# Mutating a minibinder against a P-II nitrogen regulator

A phenylalanine sits on one strand of the P-II family nitrogen regulator from Aerococcus, offering a flat, nonpolar surface to any partner. A 73-residue minibinder covered this ring, paired two of its own strands with the target's backbone, and laid a helix across the site.

Target sequence: MMQEMIITIVDHKYGRDVIKTAREAGAVGATVVKGRGAGYKDYEAAFDVTIEEEKDIVLMVVDSEKVSAISQAIVEKMNLRSPNSGITFSLPVNNTTGLLREIE

Starting binder: DTRERVAFTAPFYGLGEYVPMTIRAFEKDGQNIAVFKAENGRGAKLRGDSDRDFEIIVDALTNIAEDVRALQS

Backbone model:
């Protein structure tokens, strides 16, 4: 069975909403990591990140067949098409046991 | 100085399309930094809150990088 990791980076106040949305769409677990920084629309402009905001980095390993539904739900609920709202992306992974903690 | 922990480029799925993304995780001047730069102009630059949180990110990205290399071989 092929799996993918979904990585979603949002302002810390939305991390809980990302997890809830993902669970409703079929995700079974997530690891949340804290960081500080910025998302930006155009990295090629050598964006100088001088304002650091608290971010949640949500890591989820999901079955490949569920990626589209989970990703689309996150994009819609978090309004991620908006330039400054955050980003989500996924890539196939193999047997990532021990990488993620359950949401506690 | 800069100590690179992981660096790779791969197509990532997001917003209904595959987009090439360059991902780097490194230490610079005592800070742990992760950069996600997609060719569609999206990205993030993050400093880890703690060494533990940063190591979780590095471990995940390292496994992805290994999987990417396996698919390309």
């Amino acid at each position: 069975m092929m799996q993918e990791m979904i990585i979603t980076i949002v302002d810390h106040k939305y991390g809980r909403d990302v997890i809830k949305t993902a669970r409703e769409a079929g995700a079974v677990g997530a690891t949340v990591v804290k960081g500080r920084g910025a998302g930006y629309k155009d990295y090629e402009a050598a964006f100088d990140v001088t304002i650091e905001e608290e971010k949640d980095i949500v890591l989820m390993v999901v079955d490949s067949e569920k990626v589209s539904a989970i990703s689309q739900a996150i994009v819609e609920k978090m309004n991620l098409r908006s330039p400054n709202s955050g980003i989500t992306f996924s890539l196939p992974v193999n047997n990532t046991t021990g990488l993620l903690r359950e949401i506690e | 100085d800069t100590r690179e922990r992981v660096a790779f480029t791969a197509p990532f799925y997001g917003l209904g399309e595959y987009v090439p993304m360059t991902i780097r995780a490194f230490e610079k001047d005592g800070q742990n930094i992760a950069v996600f730069k997609a060719e569609n102009g999206r990205g993030a630059k993050l400093r880890g809150d703690s060494d533990r949180d940063f190591e979780i990110i590095v471990d995940a990205l390292t496994n992805i990088a290994e999987d990417v290399r396996a698919l390309q071989s």

The structures here were computed rather than measured, so every effect on binding is a prediction too. Each design was made from, and compared with, the best one so far, called the reference. All mutations were in the binder.

## F12V

F12V was predicted to enhance affinity. On the binder's first strand, F12 had rested against target F89, S90 and L91. Valine kept F89 and L91, while binder D49 lost touch with target G35. Its branched side chain suits strands and may have fitted more comfortably, though the contacts alone did not explain the gain. This design became the reference.

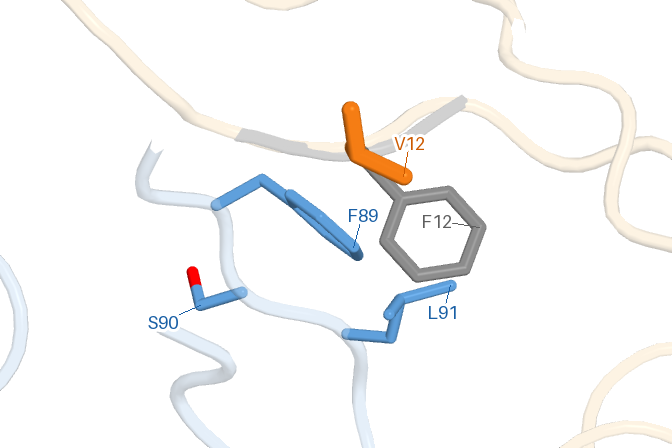
F12V beside target F89, S90 and L91, with the old side chain in gray, the new one in orange and target residues in blue. Only one of the repeated predictions is pictured each time, with dashes for its possible hydrogen bonds; the text counts only contacts that most of the models share.

## Y13L

With Y13L, predicted binding stayed put. Tyrosine and leucine made the same backbone hydrogen bond from the first strand to target S90, an interaction that needs no aromatic ring. The reference kept its tyrosine.

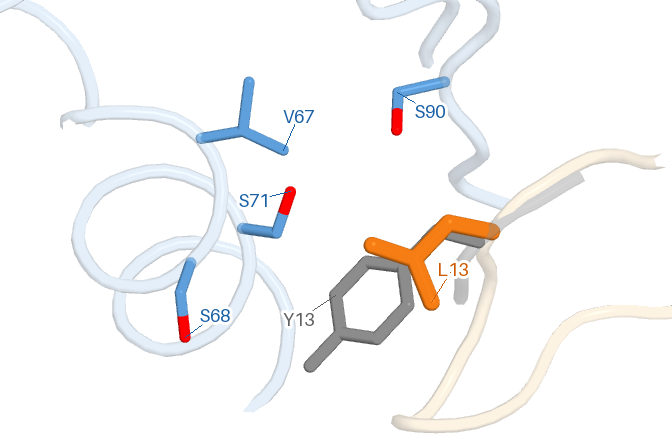
Y13L with target V67, S68, S71 and S90.

## R47K

After R47K, affinity was expected to remain about the same. Lysine preserved both the fourth strand's backbone pairing with target R36 and the salt bridge to target E52, so either positive side chain appeared to serve. The mutation was not kept.

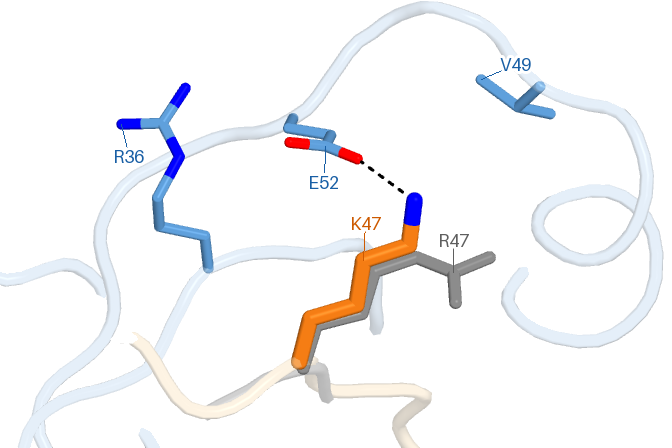
R47K with target R36, V49 and E52.

## G43F and R47Y

Together, G43F and R47Y reduced predicted affinity. On the fourth strand, G43 had made a backbone hydrogen bond to target Y40, which phenylalanine lost while only grazing its surroundings. Tyrosine at 47 stayed paired with target R36 but exchanged the E52 salt bridge for simple contact. Disturbed strand pairing was a plausible cause, although neither mutation was tested alone. Both were dropped.

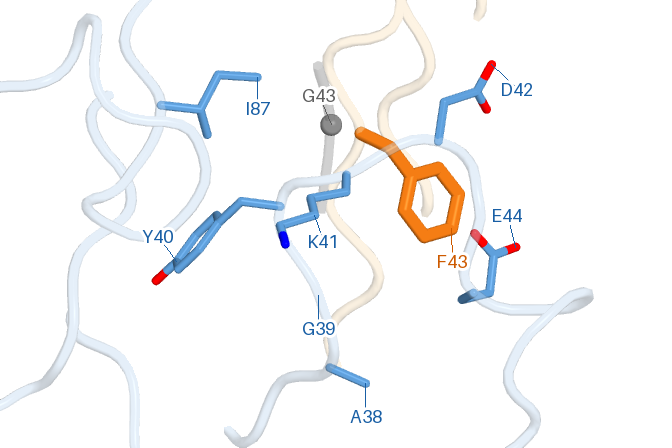
G43F with target A38 through D42, E44 and I87.

## F36I and I64L

When F36I and I64L were combined, modelled binding fell sharply. From the third strand, F36 had spanned target I9 and F89, whereas isoleucine reached only F89. Binder A44 also lost target I9. In the helix, leucine at 64 retained target M5, L91 and V93. Poorer coverage of I9 may have mattered, but the two effects could not be separated, and the reference stood.

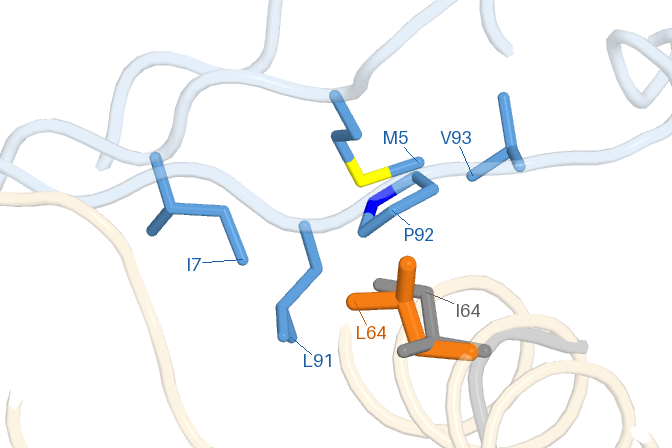
I64L with target M5, I7, L91, P92 and V93.

## G14V

G14V was expected to leave affinity roughly unchanged. The first-strand glycine had only brushed target T88 and F89. Valine settled against the F89 ring, but this added nonpolar contact brought no clear advantage, and glycine stayed.

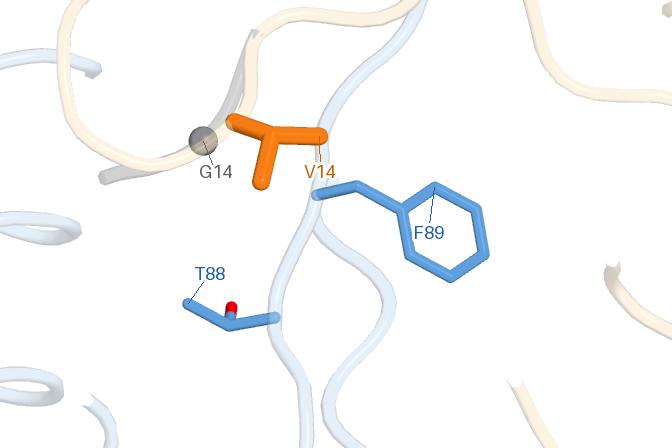
G14V with target T88 and F89.

## D49R

D49R was computed to be affinity-neutral. The binder's loop aspartate had leaned on target R36, while arginine lay against target K34 and formed a backbone hydrogen bond with it. One contact seemed to offset the other, and the mutation was set aside.

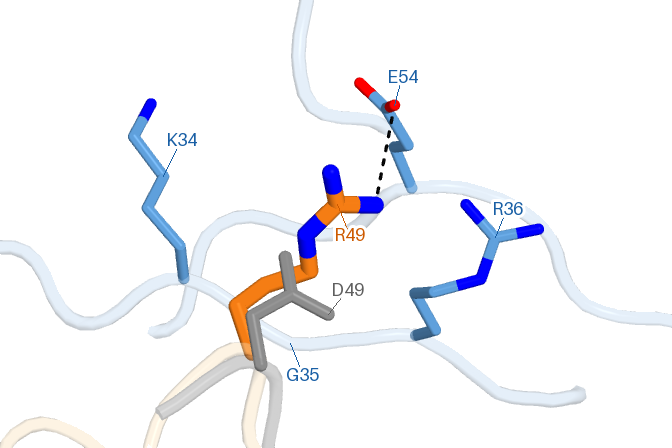
D49R with target K34, G35, R36 and E54.

## R42F

With R42F, predicted binding went down. Arginine had reached from the fourth strand to hydrogen-bond with the backbone of target L80 and R81, while also touching I87. Phenylalanine kept the I87 contact, but its ring cannot donate those bonds, which probably explained the decline. Arginine remained.

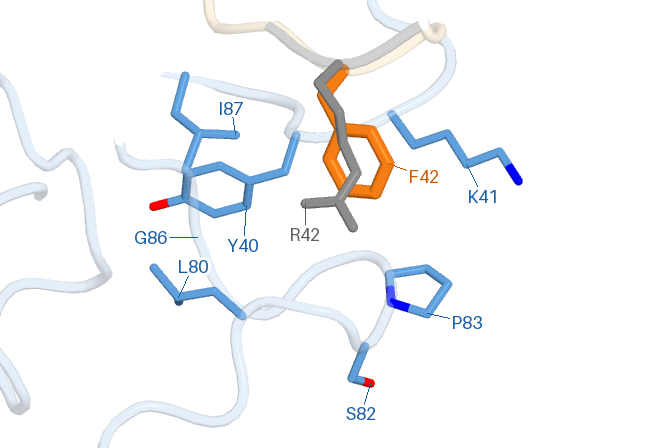
R42F with target Y40, L80, S82, G86 and I87.

## M21H

After M21H, affinity was expected to decrease steeply. The second-strand methionine had lain against target F89, but histidine instead touched and hydrogen-bonded to target Y40. The binder shifted, losing the backbone bond from its Y13 to target S90, along with contacts to target L91 and V75. A flexible, nonpolar side chain apparently seated the binder better than a polar ring. The design was discarded.

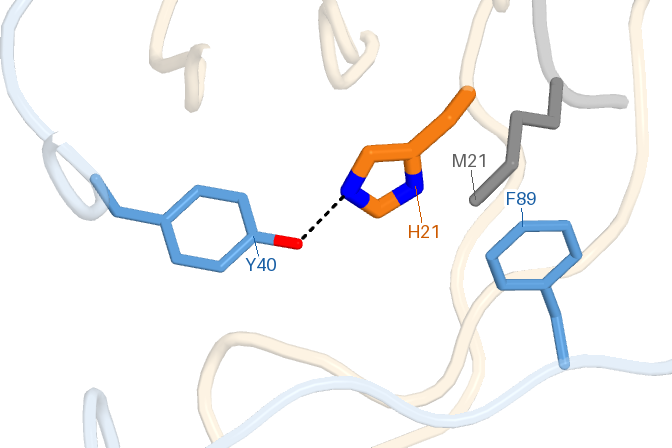
M21H with target Y40 and F89.

## R42K

R42K was an affinity-neutral change in the predictions. Lysine gave up arginine's contacts with target R81 and I87 but still bonded to the L80 backbone. Set beside R42F, this suggested that a positive hydrogen-bond donor mattered more here than touching I87. The reference was unchanged.

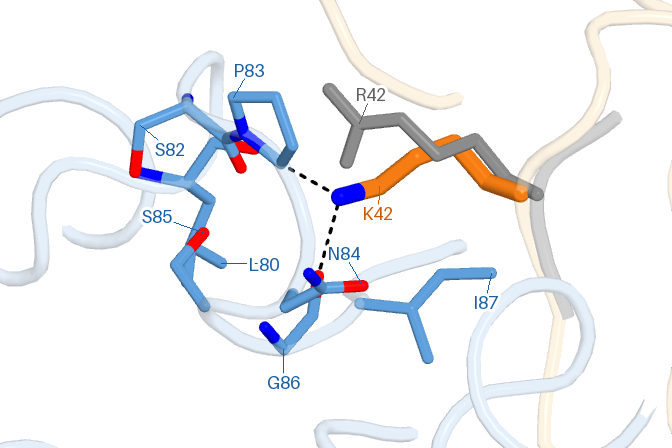
R42K with target L80 and S82 through I87.

## A44G and D67I

When A44G and D67I were made together, computed binding went down. Removing the fourth-strand methyl group at 44 cost a contact with target I9. In the helix, isoleucine at 67 lost aspartate's hydrogen bond to the target N94 backbone and lay along P92, V93 and N94, while binder I64 parted from target M5. Either a looser strand or altered helix packing could have contributed. Neither mutation was retained.

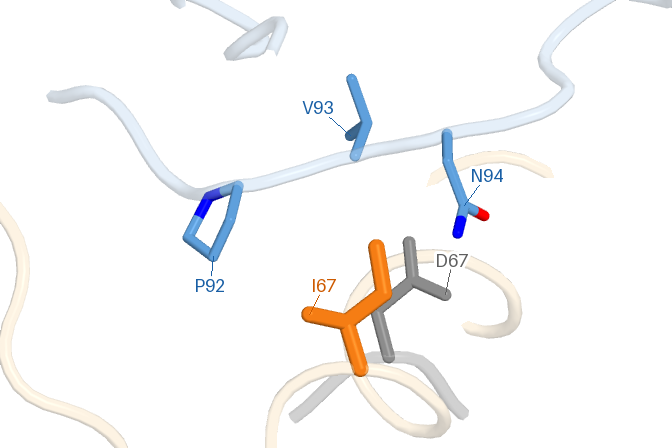
D67I with target P92, V93 and N94.

## K45S and R47Y

With K45S and R47Y, affinity was expected to hold steady. Both fourth-strand positions kept their backbone bonds, to target A38 and R36 respectively. The salt bridge to target E52 disappeared, but one formed between binder D49 and target R36, perhaps compensating. The pair was not carried forward.

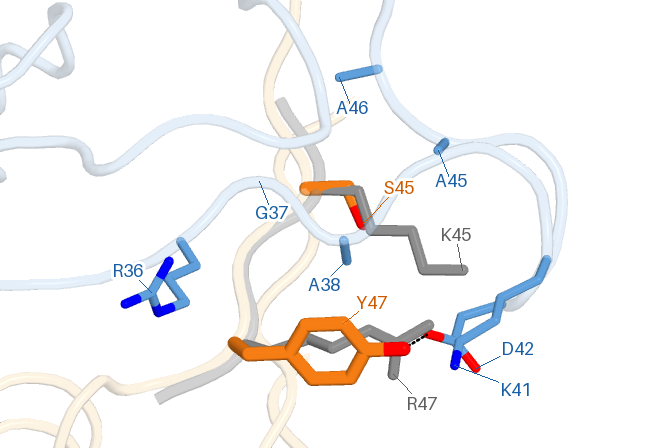
K45S and R47Y with target R36, G37, A38, K41 and D42.

## F36R and K45R

The F36R and K45R variant was predicted to reduce affinity severely. Previously, binder F36 had covered target I9 and F89, and K45 had paired with target A38. The variant could not be placed reliably, so its contacts were unknown. Burying a charge at 36 would plausibly be costly, but that mutation was not isolated. The reference stood.

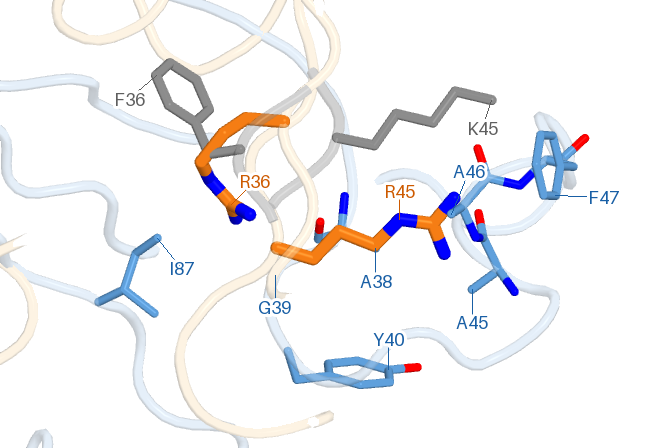
F36R and K45R laid onto the reference's pose, with target A38, G39, Y40, F47 and I87.

## D67A

With D67A, predicted binding went up. Alanine traded aspartate's bond to the target N94 backbone for nonpolar contact with P92 and V93. Elsewhere in the helix, binder N63 bonded to that backbone instead, D53 bonded to the target K34 backbone, and I57 met target L59.

Small, helix-friendly alanine may have let the helix settle better. Isoleucine had also reached P92 and V93, but its pairing with A44G prevented a direct comparison. This design, carrying F12V and D67A, became the reference.

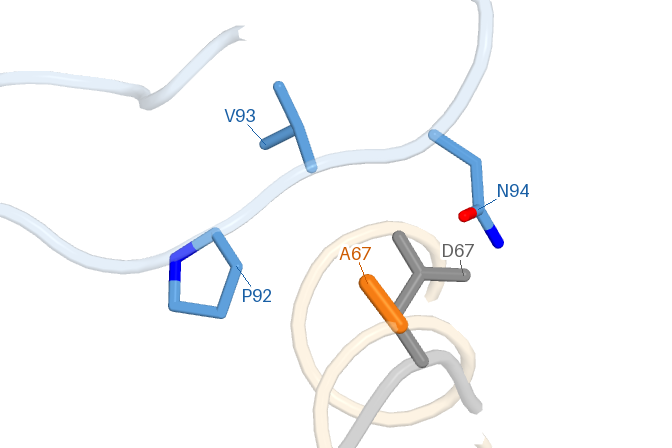
D67A with target P92, V93 and N94.

## G14M and G48F

After G14M and G48F, affinity was expected to increase. Both glycines had made only glancing contact. Methionine now reached from the first strand to target F89, and phenylalanine from the fourth to target K34, G35 and I57. Filling these spaces probably buried more nonpolar surface. Neither mutation could be credited alone, and G14V had shown that merely reaching F89 need not help. Both joined the reference.

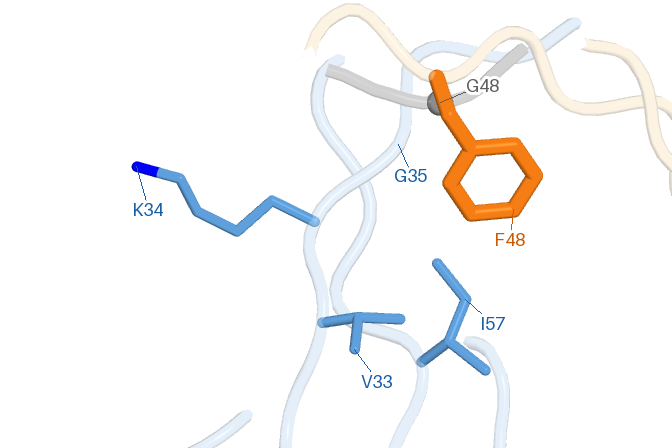
G48F with target V33, K34, G35 and I57.

## N40D

N40D was modelled as affinity-neutral. Neither asparagine nor aspartate in this binder loop made lasting contact with the target, so the new charge presumably had little to act on. Asparagine stayed.

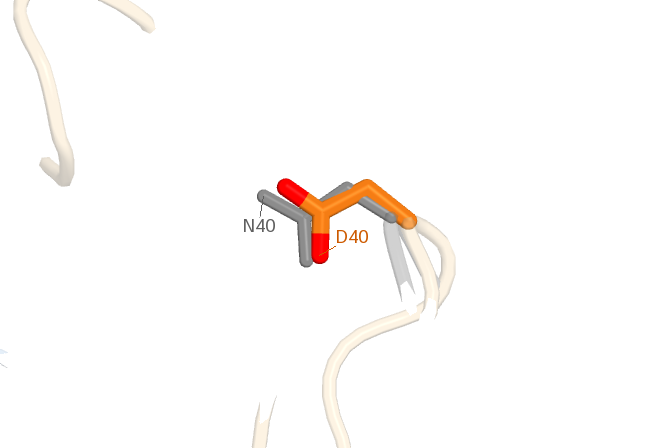
N40D, with no target residue near enough to be drawn.

## The final design

The best design of the series carried F12V, G14M, G48F and D67A. Its predicted binding was far better than the starting binder's, and its interface was modelled with confidence.

Final binder: DTRERVAFTAPVYMLGEYVPMTIRAFEKDGQNIAVFKAENGRGAKLRFDSDRDFEIIVDALTNIAEAVRALQS

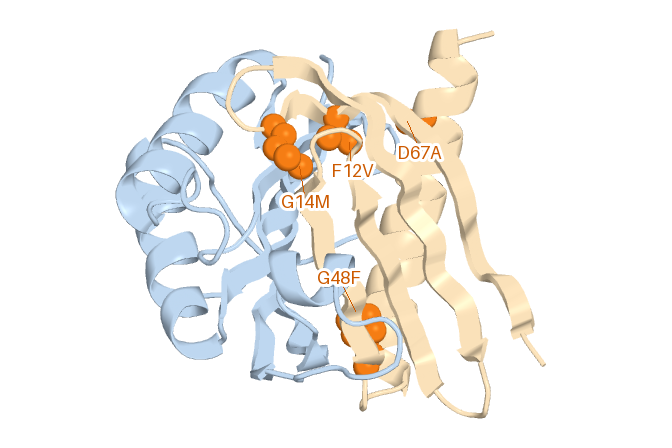
The whole final complex, with the target in pale blue, the binder in pale orange and side chains that differ from the start as orange spheres.

## What this target wants

The predictions favored a nonpolar cover for target F89, supplied by binder V12, M14, M21 and F36, with F36 also reaching target I9. Backbone pairing held binder position 13 to target S90, and positions 45 and 47 to target A38 and R36, with some freedom in the side chains. Position 42 favored arginine or lysine, able to bond to the target backbone at L80.

Along the binder's helix, I64 met target M5, L91 and V93, and alanine was preferred to aspartate at 67. Methionine at 14 and phenylalanine at 48 were favored as a pair over glycines.

The predictions argued against histidine at 21 and phenylalanine at 42. On the less certain evidence of paired mutations, they also discouraged shrinking or charging F36, adding bulk at G43 and removing the side chain of A44.